# An antibody Fv against ribosomal protein L30e

The target was 50S ribosomal protein L30e from Candidatus Thermoplasmatota.

Target sequence: MEEQELLRELRRAAESGRITIGLRTTRKALKRGELRLIIAASNCPDEELISKEEIEGVKVIRVSRRNTDLGAFIGKPFPVSVVGIVDPGNSKILQVAGVS

Starting Fv, numbered sequentially along each chain: VH: EVQLVESGAEVKKPGASVKVSCKASGYTGIELAFHWVRQAPGQRLEWMGWISTVTGIIKYSQKFQDRVTITRDTSASTAYMELSSLRSEDTAIYYCARQVASSGPGYYGGDDVRMEYWGQGTLVTVSS VL: QSALTQPASVSGSPGQSITISCTGTSSNIGYDDYVSWFQQHPGKAPKLMLYDVSKRSSGVSSRFSGSKSGNTASLTISGLQAEDEADYYCSSEDEDARYVFGGGTKLTVL

This is the structural model for those sequences.
């Protein structure tokens, strides 16, 4: 898996699809069975998200970007530790992440 | 046009099992789950559980969790609900409902999720 | 999971407004804004009227409105019409992503 391609497709998903941002919202959507993929910043404070490759049936990918970089990448002026994919939109993020 | 078509009415003896199907067609928006909801004659709606069409994760009502099994056939856009060890009080109409969210770009805050589409209901009668 | 509490019946005359209450707990109604209202005519499946407390489903008249305060949600129907006569159910998602319905309210239009 190429991280640069994943992050490029994440940007497309943010623009054309529906994503969660932040730990609280992402955990809520996870509990509701709404997420297709979770992407965590390298310094995500949630120990379960940084230690597992899958949680409650949802794949978790930890990227090398810190939360400040991830936030900036998706157009937010604040740090973002985790992003969840609800609708990939026009992106290929699920294919790139290996989600079937 | 979104449609949910349920299997036909069933008559069962106490102690038997019943399996009701719900086939979805006519996609619109973001499809998240199938719910199963039953209604005994003259009684309130009772939620039985949902299965995620995204991950396959299942959440059951605590009341029914020991007797209900919810499954899905992804290739046929169909969900199933099986209720075992039937009793006379299980006589009810069994509905499926399709949980959806609005499509379109934006950040998801957990809103716009709703049970928009309902099947016609399947009458299950349990009698000796 | 306990049913949400609704009045058993409510009545009103054509043109009047009525309100149906739905009371739960801090773990369901009070947890978040995941409250829905369904209309059910005899022999028919439930129809979604409102979701997220106050958002109308597509094609639902603006005569239907909703609100929430604490652990109690309310459905208000203004300008009552004969076709509004039906059973009304509230529902809520709780903090564990389980759902619960209210006991139902029979609305009679006199």

All structures and binding outcomes here are computed predictions, with no experimental measurements behind them.

## CDR-H3 and the loop around target Gly33

The first trial changed heavy-chain Pro105 to Tyr, which, per the model, probably impaired recognition of the target. In the template (the best design so far, here the starting one), this CDR-H3 proline rested against target Ser16. The tyrosine variant could not be placed reliably, so any explanation is tentative, but the loop may have depended on proline's compactness or rigidity.

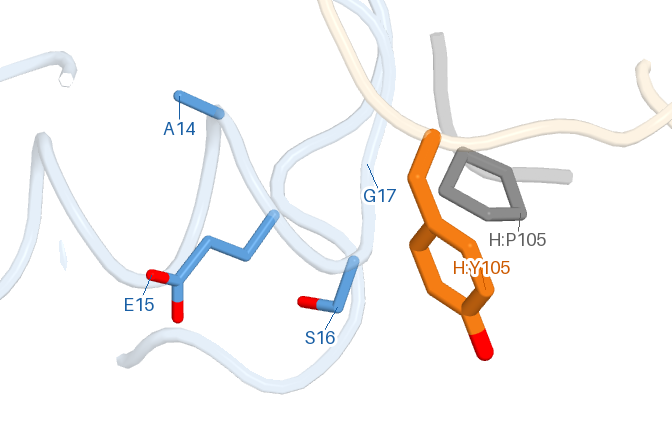
Heavy-chain Pro105 to Tyr near target Glu15, Ser16 and Gly17, with the old side chain gray, the new one orange and target residues blue. These views use one predicted model apiece and draw its polar contacts as dashes; the text goes by what most predictions agree on, which may be fewer bonds.

With heavy-chain Ser52 to Thr, in CDR-H2, the Fv was predicted to associate less readily than the template. The serine had lain against target Gly33 and hydrogen-bonded to its backbone. Threonine keeps the hydroxyl, but its extra methyl may have crowded so close an approach. The variant's position on the target was too uncertain to confirm this.

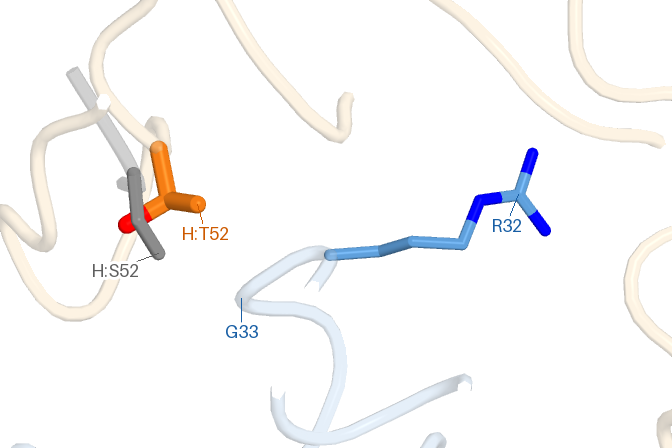
Heavy-chain Ser52 to Thr beside target Arg32 and Gly33.

Changing heavy-chain Leu32 to His, in CDR-H1, seemed to make little difference to predicted binding. Histidine kept leucine's contact with target Glu34 and added a hydrogen bond to it, but the Fv shifted. Among other exchanges, heavy-chain Gly104 replaced Gly106 as the backbone partner of target Gly17, and heavy-chain Pro105 left target Ser16. Gains and losses apparently cancelled, and the template kept its leucine.

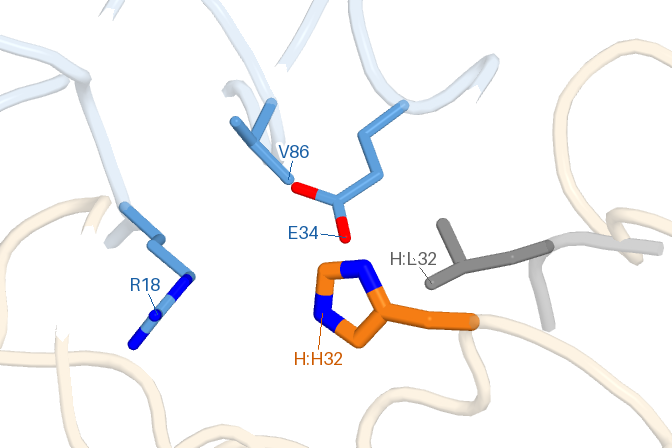
Heavy-chain Leu32 to His with target Arg18, Glu34 and Val86.

The next trial took heavy-chain Thr55 to Asn, and predicted affinity was far higher than the template's. Threonine had only grazed target Leu35 and Val58. Asparagine settled against target Gly33 and hydrogen-bonded to the backbone of Leu35, while neighbouring heavy-chain Val54 gained contact with target Glu34 and Leu35. An amide suits exposed main chain, and it probably seated CDR-H2 more snugly. Although the salt bridge from heavy-chain Asp112 to target Arg18 was lost, this variant became the template.

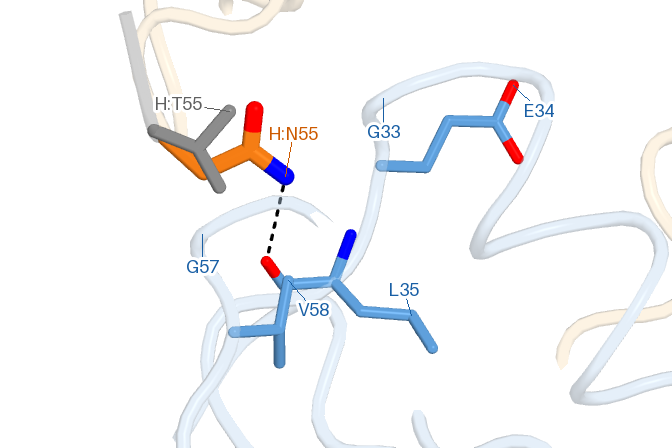
Heavy-chain Thr55 to Asn beside target Gly33, Glu34, Leu35 and Val58.

## CDR-H3 and CDR-H2 around target Arg18 and Gly33

Heavy-chain Gly110 to Phe, set against the template, was far weaker in the prediction. The glycine, in CDR-H3, had hydrogen-bonded to target Arg32 through its backbone. With phenylalanine, no convincing arrangement of the complex emerged. Most likely there was no room for a ring, or the loop needed a conformation that glycine adopts more easily.

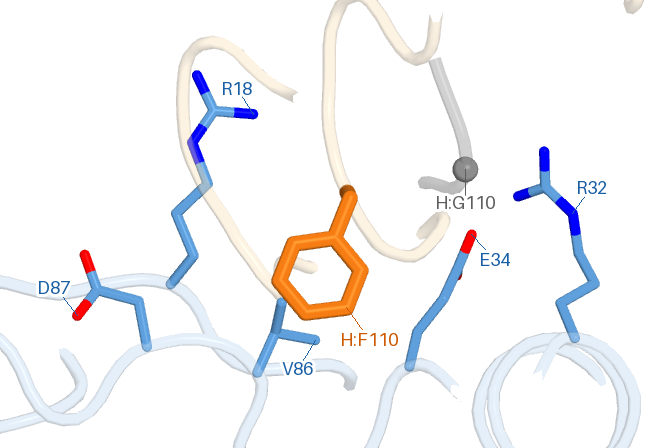
Heavy-chain Gly110 to Phe, laid onto the earlier design's pose, among target Arg18, Arg32, Glu34 and Val86.

According to the model, heavy-chain Pro105 to Asn probably impaired recognition. Where proline had sat against target Ser16, asparagine merely brushed Ser16, Gly17 and Arg18. Since both a large aromatic and a small polar residue fared worse here, bulk alone was an unlikely explanation. Proline's ring probably supplied both the fit and the shape of the turn.

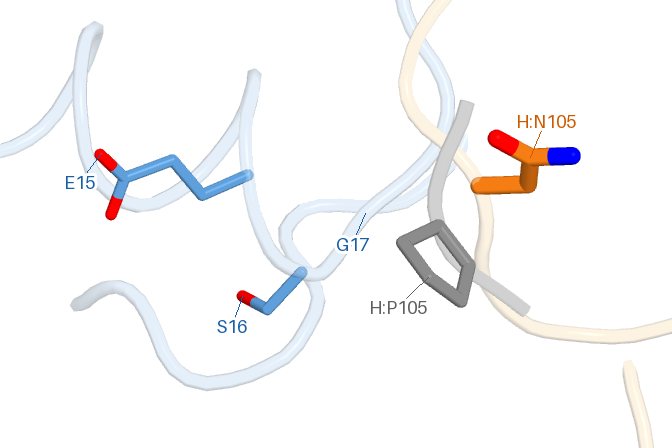
Heavy-chain Pro105 to Asn near target Glu15, Ser16 and Gly17.

One trial combined heavy-chain Asn55 to Leu with heavy-chain Ser103 to Asp, and the variant was expected to associate far less readily than the template. Its binding mode was left unresolved. Leucine's side chain could not reproduce asparagine's hydrogen bond to the target Leu35 backbone. Ser103 had held no steady contact, but aspartate may have brought an unwelcome negative charge near target Asp87. Either mutation, or both, could have been responsible.

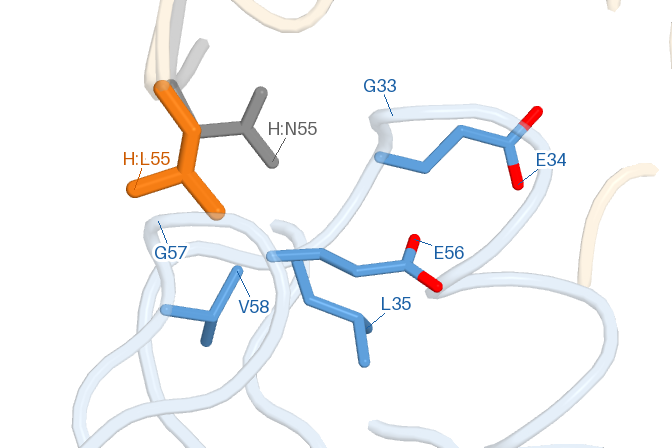
Heavy-chain Asn55 to Leu, laid onto the earlier design's pose, by target Gly33, Glu34, Leu35 and Val58.

The heavy-chain Ala101 to Leu mutation seemed to help predicted binding. Alanine had made no lasting contact, whereas leucine reached from CDR-H3 to target Arg18, whose long aliphatic stem can make a good partner for a nonpolar side chain. Heavy-chain Ile30 gave up its own contact with Arg18, and heavy-chain Tyr108 gained a hydrogen bond to target Arg32. Leu101 was carried forward in the template.

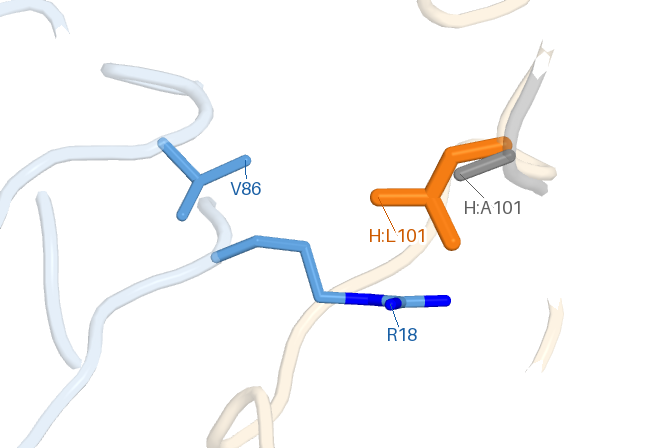
Heavy-chain Ala101 to Leu with target Arg18 and Val86.

For heavy-chain Leu101 to Ile, computed affinity was lower than the template's. Isoleucine only skimmed target Arg18, on which leucine had rested. The two are equal in size and similarly hydrophobic, but isoleucine branches closer to the backbone. Together with the alanine result, this suggested that reach and shape were what mattered.

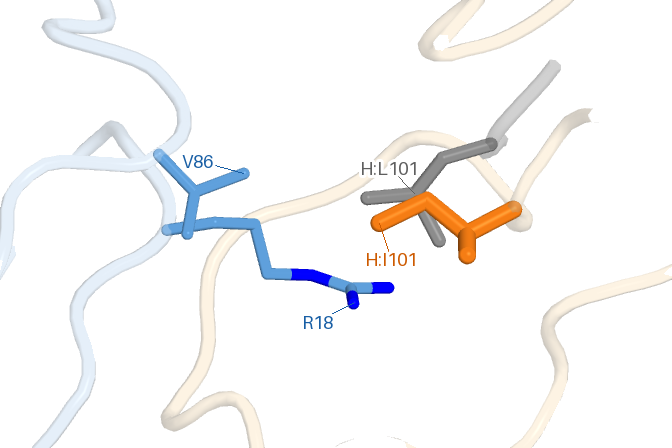
Heavy-chain Leu101 to Ile with target Arg18 and Val86.

## Around target Gly33, Asp87 and Lys28

Heavy-chain Ile57 to Leu together with heavy-chain Ser103 to Arg was modelled as stronger than the template. Position 57 traded contact with target Glu56 for contact with Gly33. Arg103 formed a salt bridge with target Asp87, where serine had only glanced off Arg18. Heavy-chain Asn55 and Lys59 also gained hydrogen bonds to the backbones of target Gly33 and Lys31, respectively. Closer CDR-H2 packing and the charge pairing were both plausible contributors, but neither mutation was tested alone. Both entered the template.

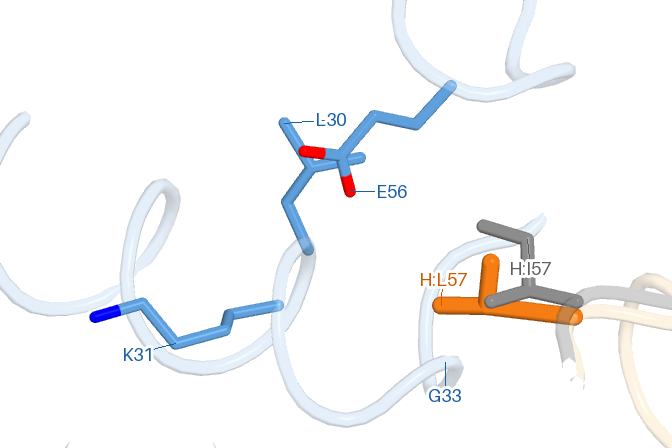
Heavy-chain Ile57 to Leu near target Lys31, Gly33 and Glu56.

Per the model, heavy-chain Asn55 to Thr with light-chain Asp32 to Ser probably impaired recognition severely. Threonine lost asparagine's hydrogen bonds to the backbones of target Gly33 and Leu35, and the heavy-chain Val54 and Lys59 contacts with target Leu35 and Lys31 went too. In CDR-L1, serine gave up aspartate's salt bridge to target Lys28, and light-chain Tyr34 also left that lysine. The earlier comparison at position 55 made threonine a likely contributor, while the cost of the salt bridge could not be separated out.

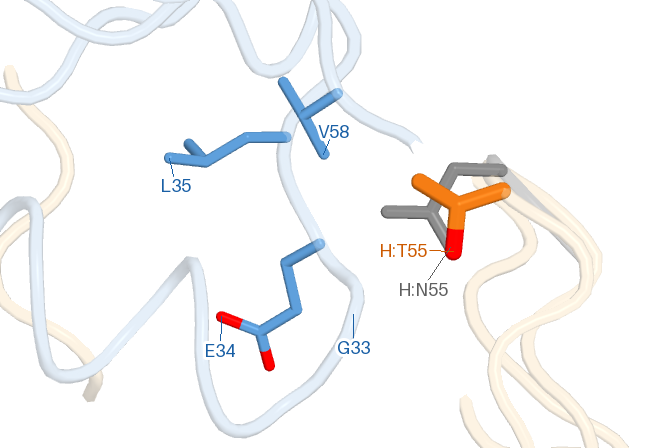
Heavy-chain Asn55 to Thr beside target Gly33, Glu34, Leu35 and Val58.

## CDR-H3 along the target's Arg18 to Ile21 strand

With heavy-chain Tyr108 to Pro, the Fv was predicted to associate far less readily than the template. Tyrosine had paired its backbone with target Ile19, lain against Thr20, Glu34 and Val86, and hydrogen-bonded to Glu34. Proline kept none of this, and parts of CDR-H2 loosened as well. Lacking both a backbone NH and an aromatic ring, it probably removed a central anchor.

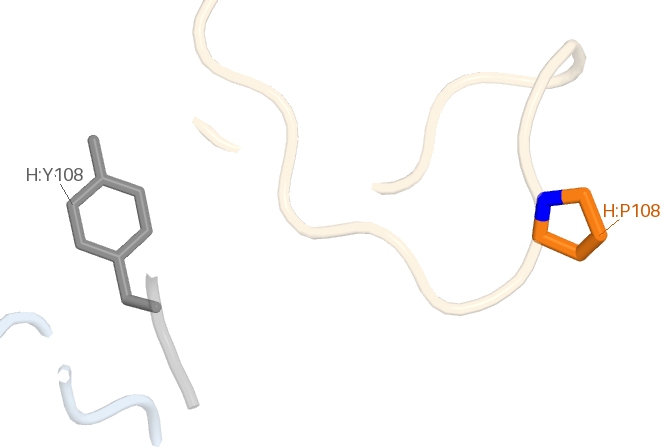
Heavy-chain Tyr108 to Pro, with the old binder laid onto the new pose and no target residue close enough to be drawn.

Heavy-chain Gly104 to Ala appeared to leave predicted binding about where it was. Alanine preserved glycine's backbone hydrogen bond to target Arg18, so a methyl seemed tolerable here, although heavy-chain Asn55 lost its bond to target Gly33. The template retained glycine.

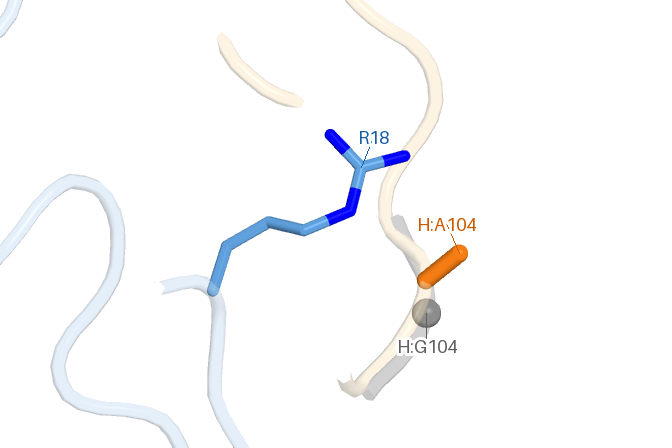
Heavy-chain Gly104 to Ala beside target Arg18.

After heavy-chain Gly106 to Asp, modelled affinity was far lower than the template's. Glycine had paired main chain to main chain with target Gly17 and Ile19, while aspartate made only a backbone hydrogen bond to Arg18. Heavy-chain Gly104 and Pro105 and light-chain Tyr34 lost contacts too. The side chain probably pulled the loop out of register with the strand, and no salt bridge to the nearby arginine appeared in compensation.

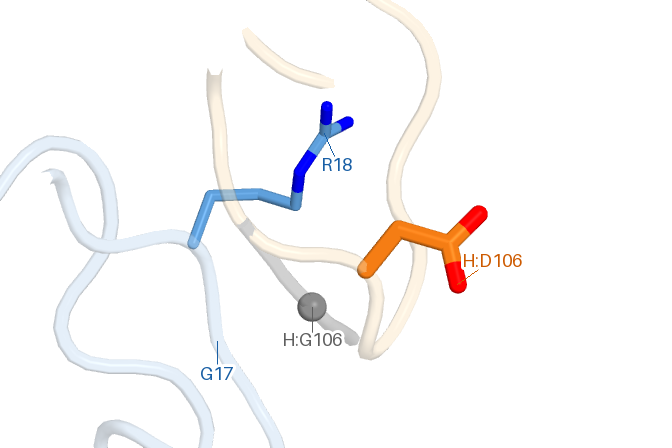
Heavy-chain Gly106 to Asp beside target Gly17 and Arg18.

Heavy-chain Tyr108 to Trp was computed to be weaker than the template. Tryptophan kept the backbone pairing with target Ile19 and the contacts with Thr20, Glu34 and Val86, and even added Arg18, but it lost the hydrogen bond to Glu34. That the penalty was smaller than with proline suggested that the ring and backbone pairing did much of the work, with tyrosine's hydroxyl completing the fit.

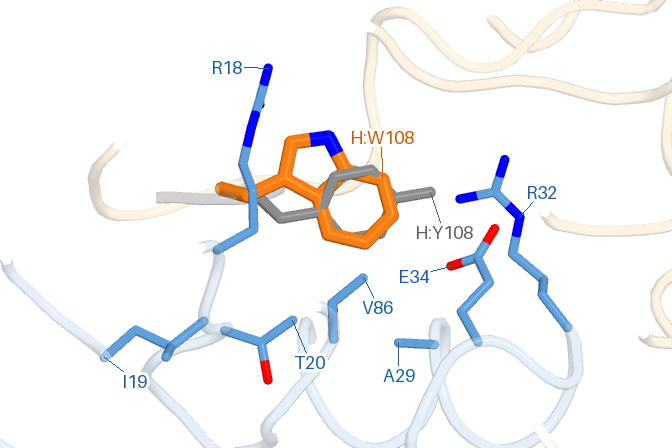
Heavy-chain Tyr108 to Trp among target Arg18, Ile19, Thr20, Glu34 and Val86.

## The whole interface

The best design carried the heavy-chain mutations Thr55 to Asn, Ile57 to Leu, Ala101 to Leu and Ser103 to Arg. It was predicted to bind far better than the starting Fv, with a confidently modelled interface.

Final sequence: VH: EVQLVESGAEVKKPGASVKVSCKASGYTGIELAFHWVRQAPGQRLEWMGWISTVNGLIKYSQKFQDRVTITRDTSASTAYMELSSLRSEDTAIYYCARQVLSRGPGYYGGDDVRMEYWGQGTLVTVSS VL: QSALTQPASVSGSPGQSITISCTGTSSNIGYDDYVSWFQQHPGKAPKLMLYDVSKRSSGVSSRFSGSKSGNTASLTISGLQAEDEADYYCSSEDEDARYVFGGGTKLTVL

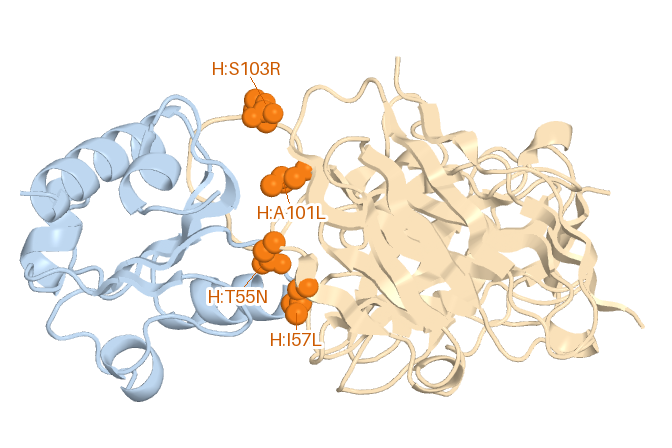
The final complex, with the target pale blue, the binder pale orange and side chains that differ from the start as orange spheres.

The predictions favored a binder that read this target's backbone in two places. Along target Gly17 to Ile19, that meant heavy-chain Gly106 held close, Pro105 shaping the turn, and Tyr108 supplying both a ring and a bond to target Glu34. At target Gly33 to Leu35, it meant a small hydroxyl at heavy-chain position 52 and an amide at 55.

Around these anchors, the predictions favored heavy-chain Leu101 on target Arg18 and, as a pair, heavy-chain Leu57 on target Gly33 with Arg103 facing target Asp87. The light chain met the target's basic helix with acidic side chains, Asp32 for target Lys28 and Glu93 for target Arg32, though neither was tested alone.

The changes to avoid, as modelled, were aspartate or phenylalanine in place of heavy-chain Gly106 and Gly110 respectively, replacement of Pro105 or Tyr108, and branching next to the backbone at heavy-chain positions 52, 55 and 101.